# Side-chain changes in a nanobody designed against a Sutterella GIY-YIG nuclease family protein

The starting design was a 121-residue nanobody (VHH), modelled with its CDR2 and CDR3 against a GIY-YIG nuclease family protein from Sutterella, or possibly one domain of it.

Target: MKLGSLTFKDNYGKTYPFGVYSKNTRFKAVVAIYAFLTTDNHVLYIGQTTDLSTRFNDHHKWNEASRLGFEKIAVCTQVTLLMLDVVERRLIEHYRPRCNELLRP

Starting nanobody: QVQLQESGGGLVQAGGSLRLSCAASRSTLRLVIMNWYRQPPGMQRELVATIISTGLTDYADSVKGRFTISRDRARNTVYLQMNSLKPEDTGVYYCNARYARPSDNREYDYWGQGTQVTVSS

In silico complex, binder last:
């Protein structure tokens, strides 16, 4: 169930449109950047996927983020395969999500 | 762990062709995506071509129509066919792959050592 929209930003002045969904939402098979959010929109994790419909089956950070108050999933589908690595890295640099620890550069 | 080995680089005249290969060792991890990056002299590494496990591909604008990425699943090898080469295609070409652990879908990145491509005018 879509709950709203957020605009994410990076350190380079670019913004990204995200749809915000409840934690139990079933998604289509699409390429996306996603984020785990608290109810007050604090960013706990940022990741990428080539298939959003299966990404959250047994996700390695699901339990950790849930313990920190993860209740919503934000999704940006306005990305291509070539954009995934760059956008993921730039958003992680900006938000420094707790569950992304020191991310691989 | 996955080991990636590039081959097929070399010196070629502008307008020529090369085919790069990236051979991956066998693994219990599941392939998600394979990429070709290049690093021009004195510049940052840039993504030029990508292929995902389903066969969907994407290319940087600078190589569209000239480069083709493909996968031979039986040989665990990904190829980059490079046609109509230009001096600006000169650089070290790296293959990169992202794999997922089946138990929790944690992802791991692996890199090859690189292969030199030099395009003379």

Numbering is sequential along each chain, with no antibody scheme applied. The binder's CDR2 residues Thr50, Ile52, Leu56 and Asp58 gathered around target Leu81, on a helix. Ile52 also met target Thr50, while Asp58 hydrogen-bonded to the backbone of target Leu82 and framework Leu47 lay against that leucine. In CDR3, Arg98 rested on target Gln48 and formed a salt bridge with target Glu88, while Asp104 and Arg106 met a target loop at His60.

All structures and binding effects here were computed, not measured. Each trial changed one binder residue in the parent, the best design at that point.

## Trial 1: Met34→Glu

Predicted affinity for the Met34→Glu variant went down. This CDR1 methionine had no steady target contact, and the variant could not be placed reliably. The position usually faces a nanobody's core, where a charge may have disturbed the fold.

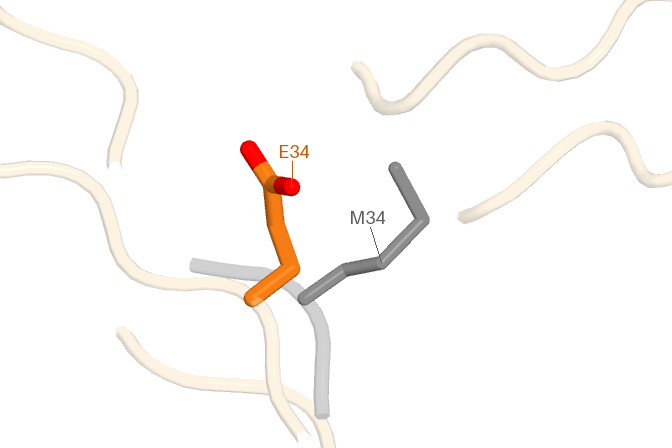
Met34→Glu, with the old side chain gray and the new one orange; no target residue, otherwise blue, is near enough to draw. Throughout, dashed lines are the polar contacts of just the one model drawn; the description keeps to bonds found in a majority of the models.

## Trial 2: Asn105→Ser

For predicted binding, Asn105→Ser was harmful. The CDR3 asparagine only brushed target Arg55, Asp58 and His60, yet serine left the docking uncertain. The amide may have helped shape the loop.

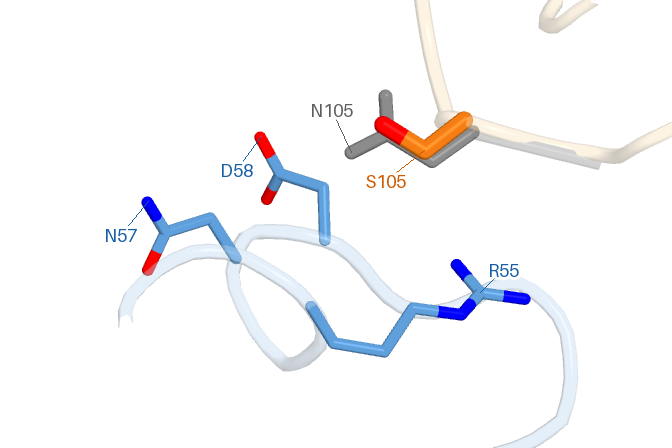
Asn105→Ser beside target Arg55, Asn57 and Asp58.

## Trial 3: Tyr59→Ile

Under Tyr59→Ile, computed affinity went up. Both the aromatic ring and the smaller, branched side chain merely grazed target Leu82 from CDR2, so the contacts did not explain the gain. Ile59 was carried forward.

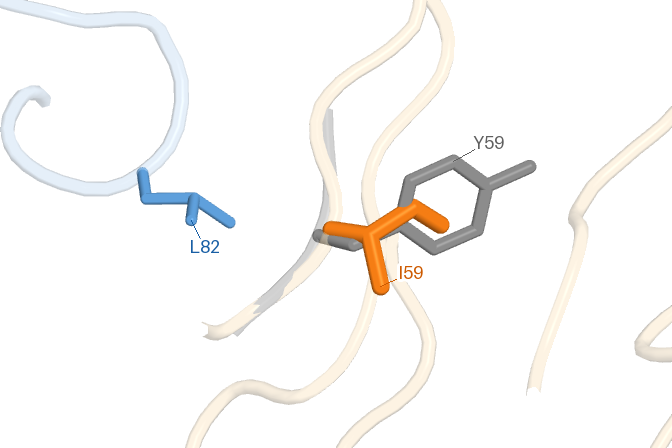
Tyr59→Ile near target Leu82.

## Trial 4: Ile52→His

Predicted affinity for the Ile52→His variant fell sharply. Isoleucine had packed against target Thr50 and Leu81, whereas histidine gave no dependable pose. A rigid imidazole ring probably fitted this spot poorly.

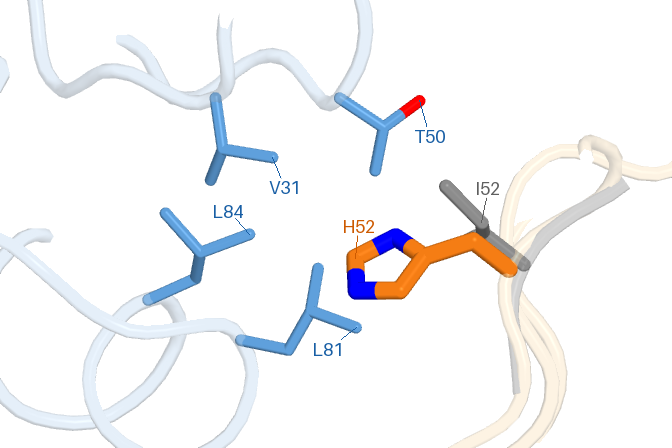
Ile52→His, laid onto the parent's pose, with target Val31, Thr50, Leu81 and Leu84.

## Trial 5: Arg101→Gly

For modelled binding, Arg101→Gly was very harmful. The arginine had no lasting target contact to lose, but the variant's placement became uncertain. Glycine allows much more backbone motion and may have loosened CDR3.

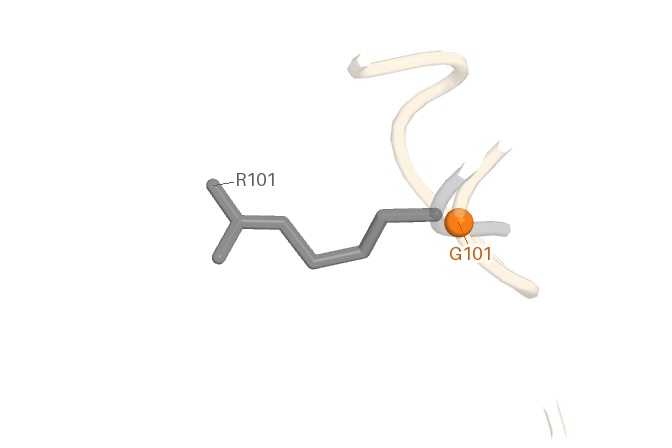
Arg101→Gly, with no target residue close enough to show.

## Trial 6: Asp104→Gly

Under Asp104→Gly, expected affinity went down. Aspartate had packed on target His60 and shared a backbone-to-backbone hydrogen bond with it, while glycine only skimmed target Asp58.

Other contacts shifted too. Binder Arg98 left target Gln48 and Glu88 for a salt bridge with Asp85, and binder Asn105 settled against target Arg55, hydrogen-bonding to its backbone. These gains apparently did not cover the losses.

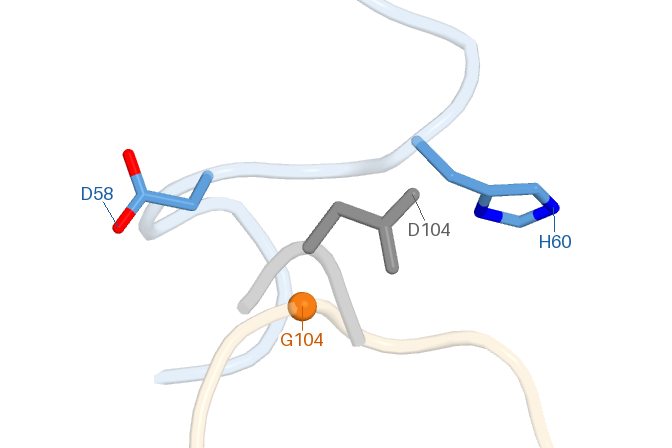
Asp104→Gly beside target Asp58 and His60.

## Trial 7: Asp58→Tyr

Predicted affinity for the Asp58→Tyr variant dropped steeply. The binder's aspartate had sat against target Leu81 and Leu82, and tyrosine produced no trustworthy pose. Leucines might seem to invite an aromatic partner, but the ring may have been too large.

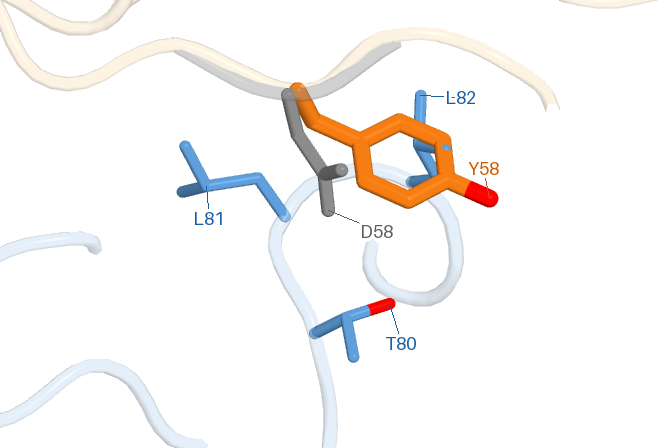
Asp58→Tyr, overlaid on the parent's pose, with target Thr80, Leu81 and Leu82.

## Trial 8: Met34→Glu

For predicted binding, Met34→Glu was very harmful in the Ile59 parent. As before, methionine made no steady target contact and glutamate left the pose unresolved, consistent with a structural role inside the nanobody.

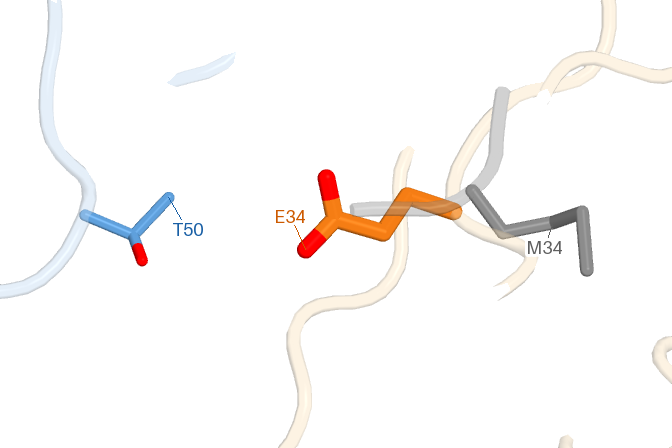
Met34→Glu, placed on the parent's pose, near target Thr50.

## Trial 9: Asp104→Ala

Under Asp104→Ala, computed affinity fell a long way. Alanine lost the backbone hydrogen bond and packing with target His60, keeping only faint contact with it and target Asp58. Binder Asn105 gained a bond to the backbone of target Arg55. Since alanine is less flexible than glycine, added flexibility alone seemed an unlikely explanation for the losses here.

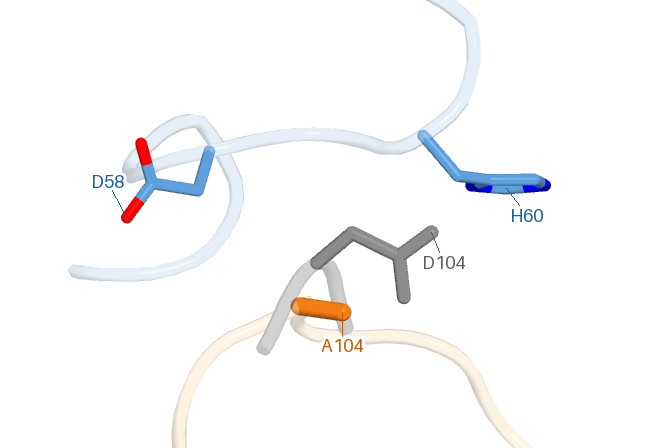
Asp104→Ala next to target Asp58 and His60.

## Trial 10: Ile52→Thr

Predicted affinity for the Ile52→Thr variant went up. Threonine preserved the packing on target Thr50 and Leu81, and binder Arg98 gained a salt bridge with target Asp85. Threonine is β-branched like isoleucine but smaller, so it may have let the surfaces settle together where histidine could not. Thr52 joined Ile59 in the parent.

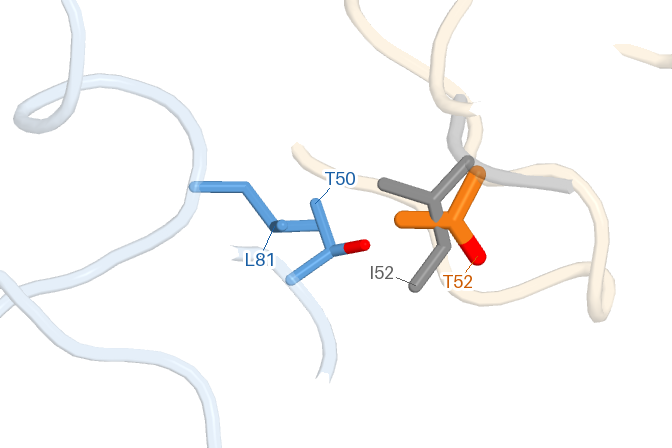
Ile52→Thr against target Thr50 and Leu81.

## Trial 11: Asn105→Ser

For modelled binding, Asn105→Ser was harmful in this parent too. Asparagine now made two hydrogen bonds, one from its own backbone to target Arg55 and one to the backbone of target Asn57. Serine kept neither and only brushed that loop, perhaps because it was too short to hold the same arrangement.

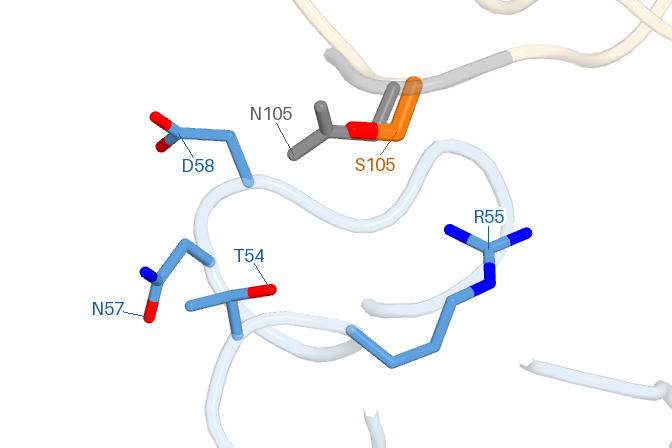
Asn105→Ser with target Thr54, Arg55, Asn57 and Asp58.

## Trial 12: Ile59→Tyr

Under Ile59→Tyr, expected affinity held about steady. Either residue just grazed target Leu82. Binder Asp58 gained a hydrogen bond to that leucine's backbone, and binder Arg98 gained one to target Gln48, with no clear benefit. Ile59 stayed, though its earlier advantage was not evident alongside Thr52.

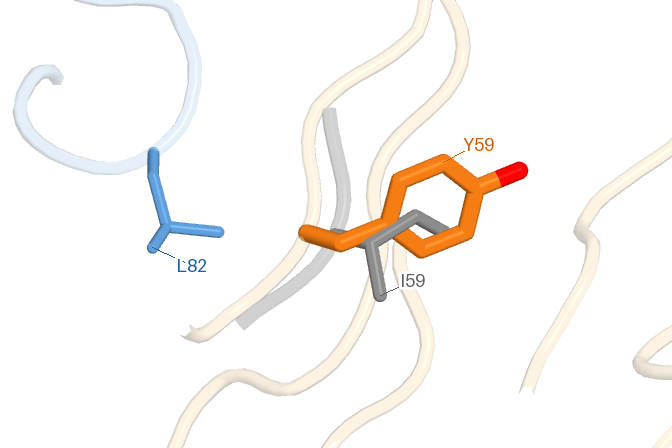
Ile59→Tyr near target Leu82.

## Trial 13: Arg106→Tyr

Predicted affinity for the Arg106→Tyr variant stayed about the same. Both side chains packed on target His60, and binder Arg98 added a hydrogen bond to target Gln48. A guanidinium group and an aromatic ring each offer histidine a flat face, which may explain the tolerance. Arg106 was retained.

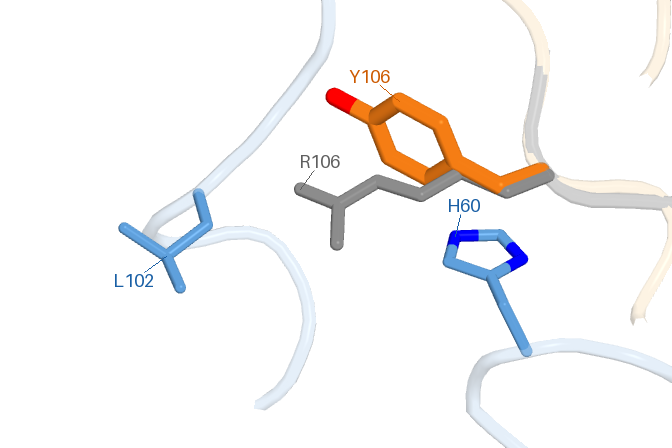
Arg106→Tyr with target His60 and Leu102.

## Trial 14: Asp104→Thr

For computed binding, Asp104→Thr was very harmful. The packing and backbone bond with target His60 gave way to glancing contacts with target Asp58, His59 and His60. All three replacements had lost a bond made by the main chain, suggesting that the aspartate side chain held the backbone in position.

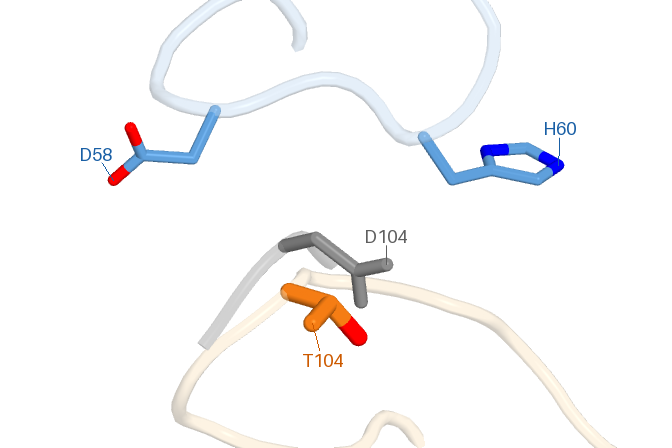
Asp104→Thr beside target Asp58 and His60.

## Trial 15: Asp58→Ile

Under Asp58→Ile, predicted affinity plunged. Aspartate's packing on target Leu81 and Leu82 was replaced by an uncertain pose. Isoleucine is much smaller than tyrosine, so ring size could not explain both results; the missing carboxylate was a likelier common cause.

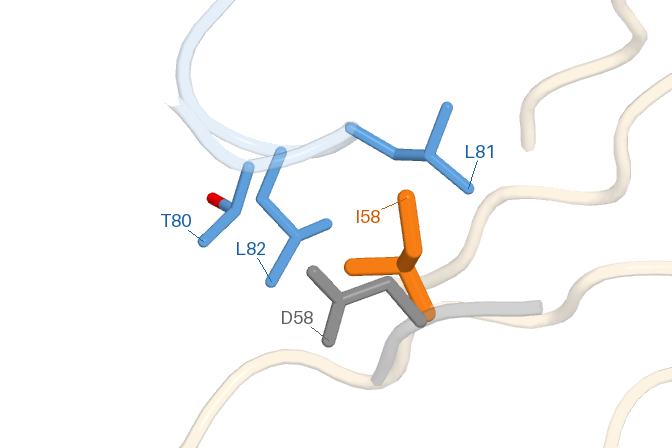
Asp58→Ile, superimposed on the parent's pose, with target Thr80, Leu81 and Leu82.

## Trial 16: Arg98→Asn

Predicted affinity for the Arg98→Asn variant went down steeply. The binder's arginine had packed on target Gln48 and paired with target Asp85. With asparagine the nanobody docked differently, and the new residue only skimmed target His42, Tyr95 and Arg96. A short, neutral side chain could not form the salt bridge, which had probably helped fix the orientation.

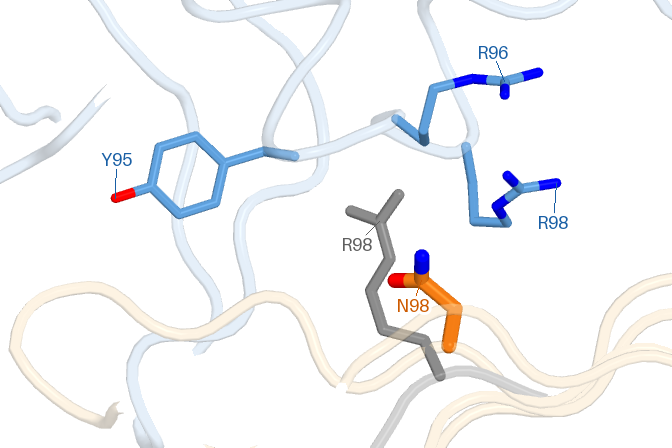
Arg98→Asn, with the parent laid onto the new pose, near target Tyr95, Arg96 and Arg98.

## Trial 17: Ile33→Met

For modelled binding, Ile33→Met was beneficial. This CDR1 isoleucine had made only light contact with target Thr50 and Leu81, whereas methionine packed against that threonine. Its longer, unbranched chain plausibly reached the surface more easily. Binder Arg98 also traded its packing on target Gln48 for a hydrogen bond. Met33 was carried forward.

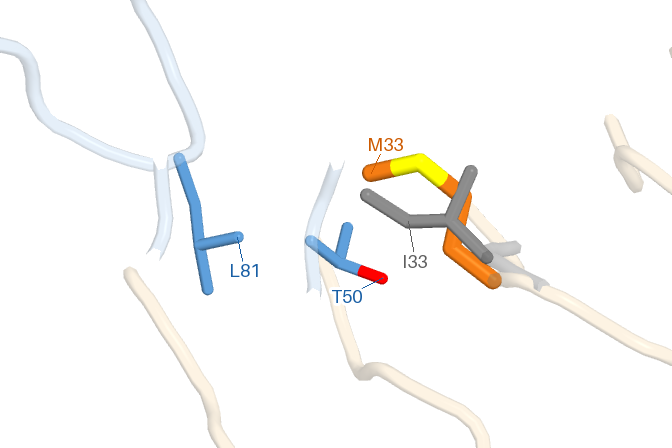
Ile33→Met with target Thr50 and Leu81.

## Trial 18: Asp58→Asn

Under Asp58→Asn, expected affinity fell sharply. Asparagine nearly matches aspartate in shape, yet the parent's fit against target Leu81 and Leu82 gave way to an unreliable pose. Together with tyrosine and isoleucine, this pointed to the carboxylate itself, although the packing contacts did not show why it mattered.

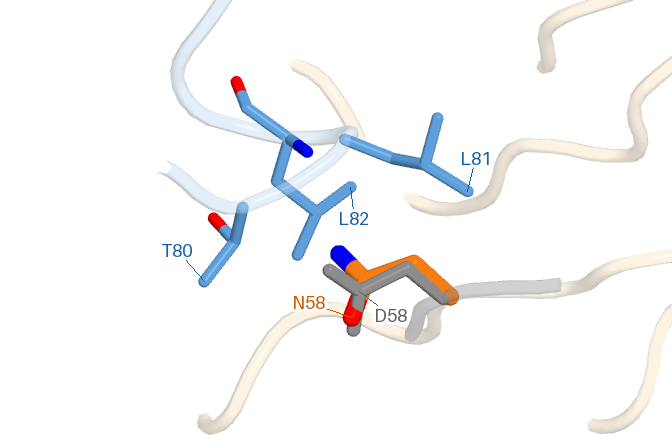
Asp58→Asn, set on the parent's pose, with target Thr80, Leu81 and Leu82.

## The final design

The best design combined Ile33→Met, Ile52→Thr and Tyr59→Ile. Its predicted binding was far better than the starting design's, and its interface was modelled with confidence.

Final nanobody: QVQLQESGGGLVQAGGSLRLSCAASRSTLRLVMMNWYRQPPGMQRELVATITSTGLTDIADSVKGRFTISRDRARNTVYLQMNSLKPEDTGVYYCNARYARPSDNREYDYWGQGTQVTVSS

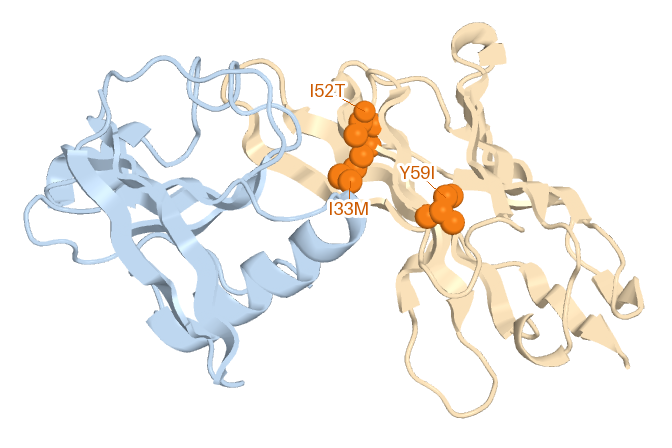
The final complex, with the target pale blue, the binder pale orange and the changed side chains as orange spheres.

## What this target wants from a binder

The predictions favored close packing around target Thr50, Leu81 and Leu82. Flexible Met33 and compact Thr52 suited this patch, supported by the binder's untested Leu47 and Thr50. Binder position 58 called for aspartate despite its leucine neighbors, while position 59 accepted isoleucine or tyrosine once Thr52 was present.

At the polar contacts, the models favored a long, positive side chain at binder position 98, reaching target Gln48 and Asp85; framework Tyr37 also hydrogen-bonded to that aspartate. They preferred binder Asp104 against target His60, and binder Asn105, which ended up bonded to target Arg55 and the backbone of target Asp58. Binder position 106 took arginine or tyrosine against His60, with the final arginine also forming a salt bridge to target Glu101.

The predictions argued against histidine at binder position 52 and every replacement tried at 58, 98, 104 and 105. They also disfavored glutamate at 34 and glycine at 101, even though neither original residue made steady contact with the target.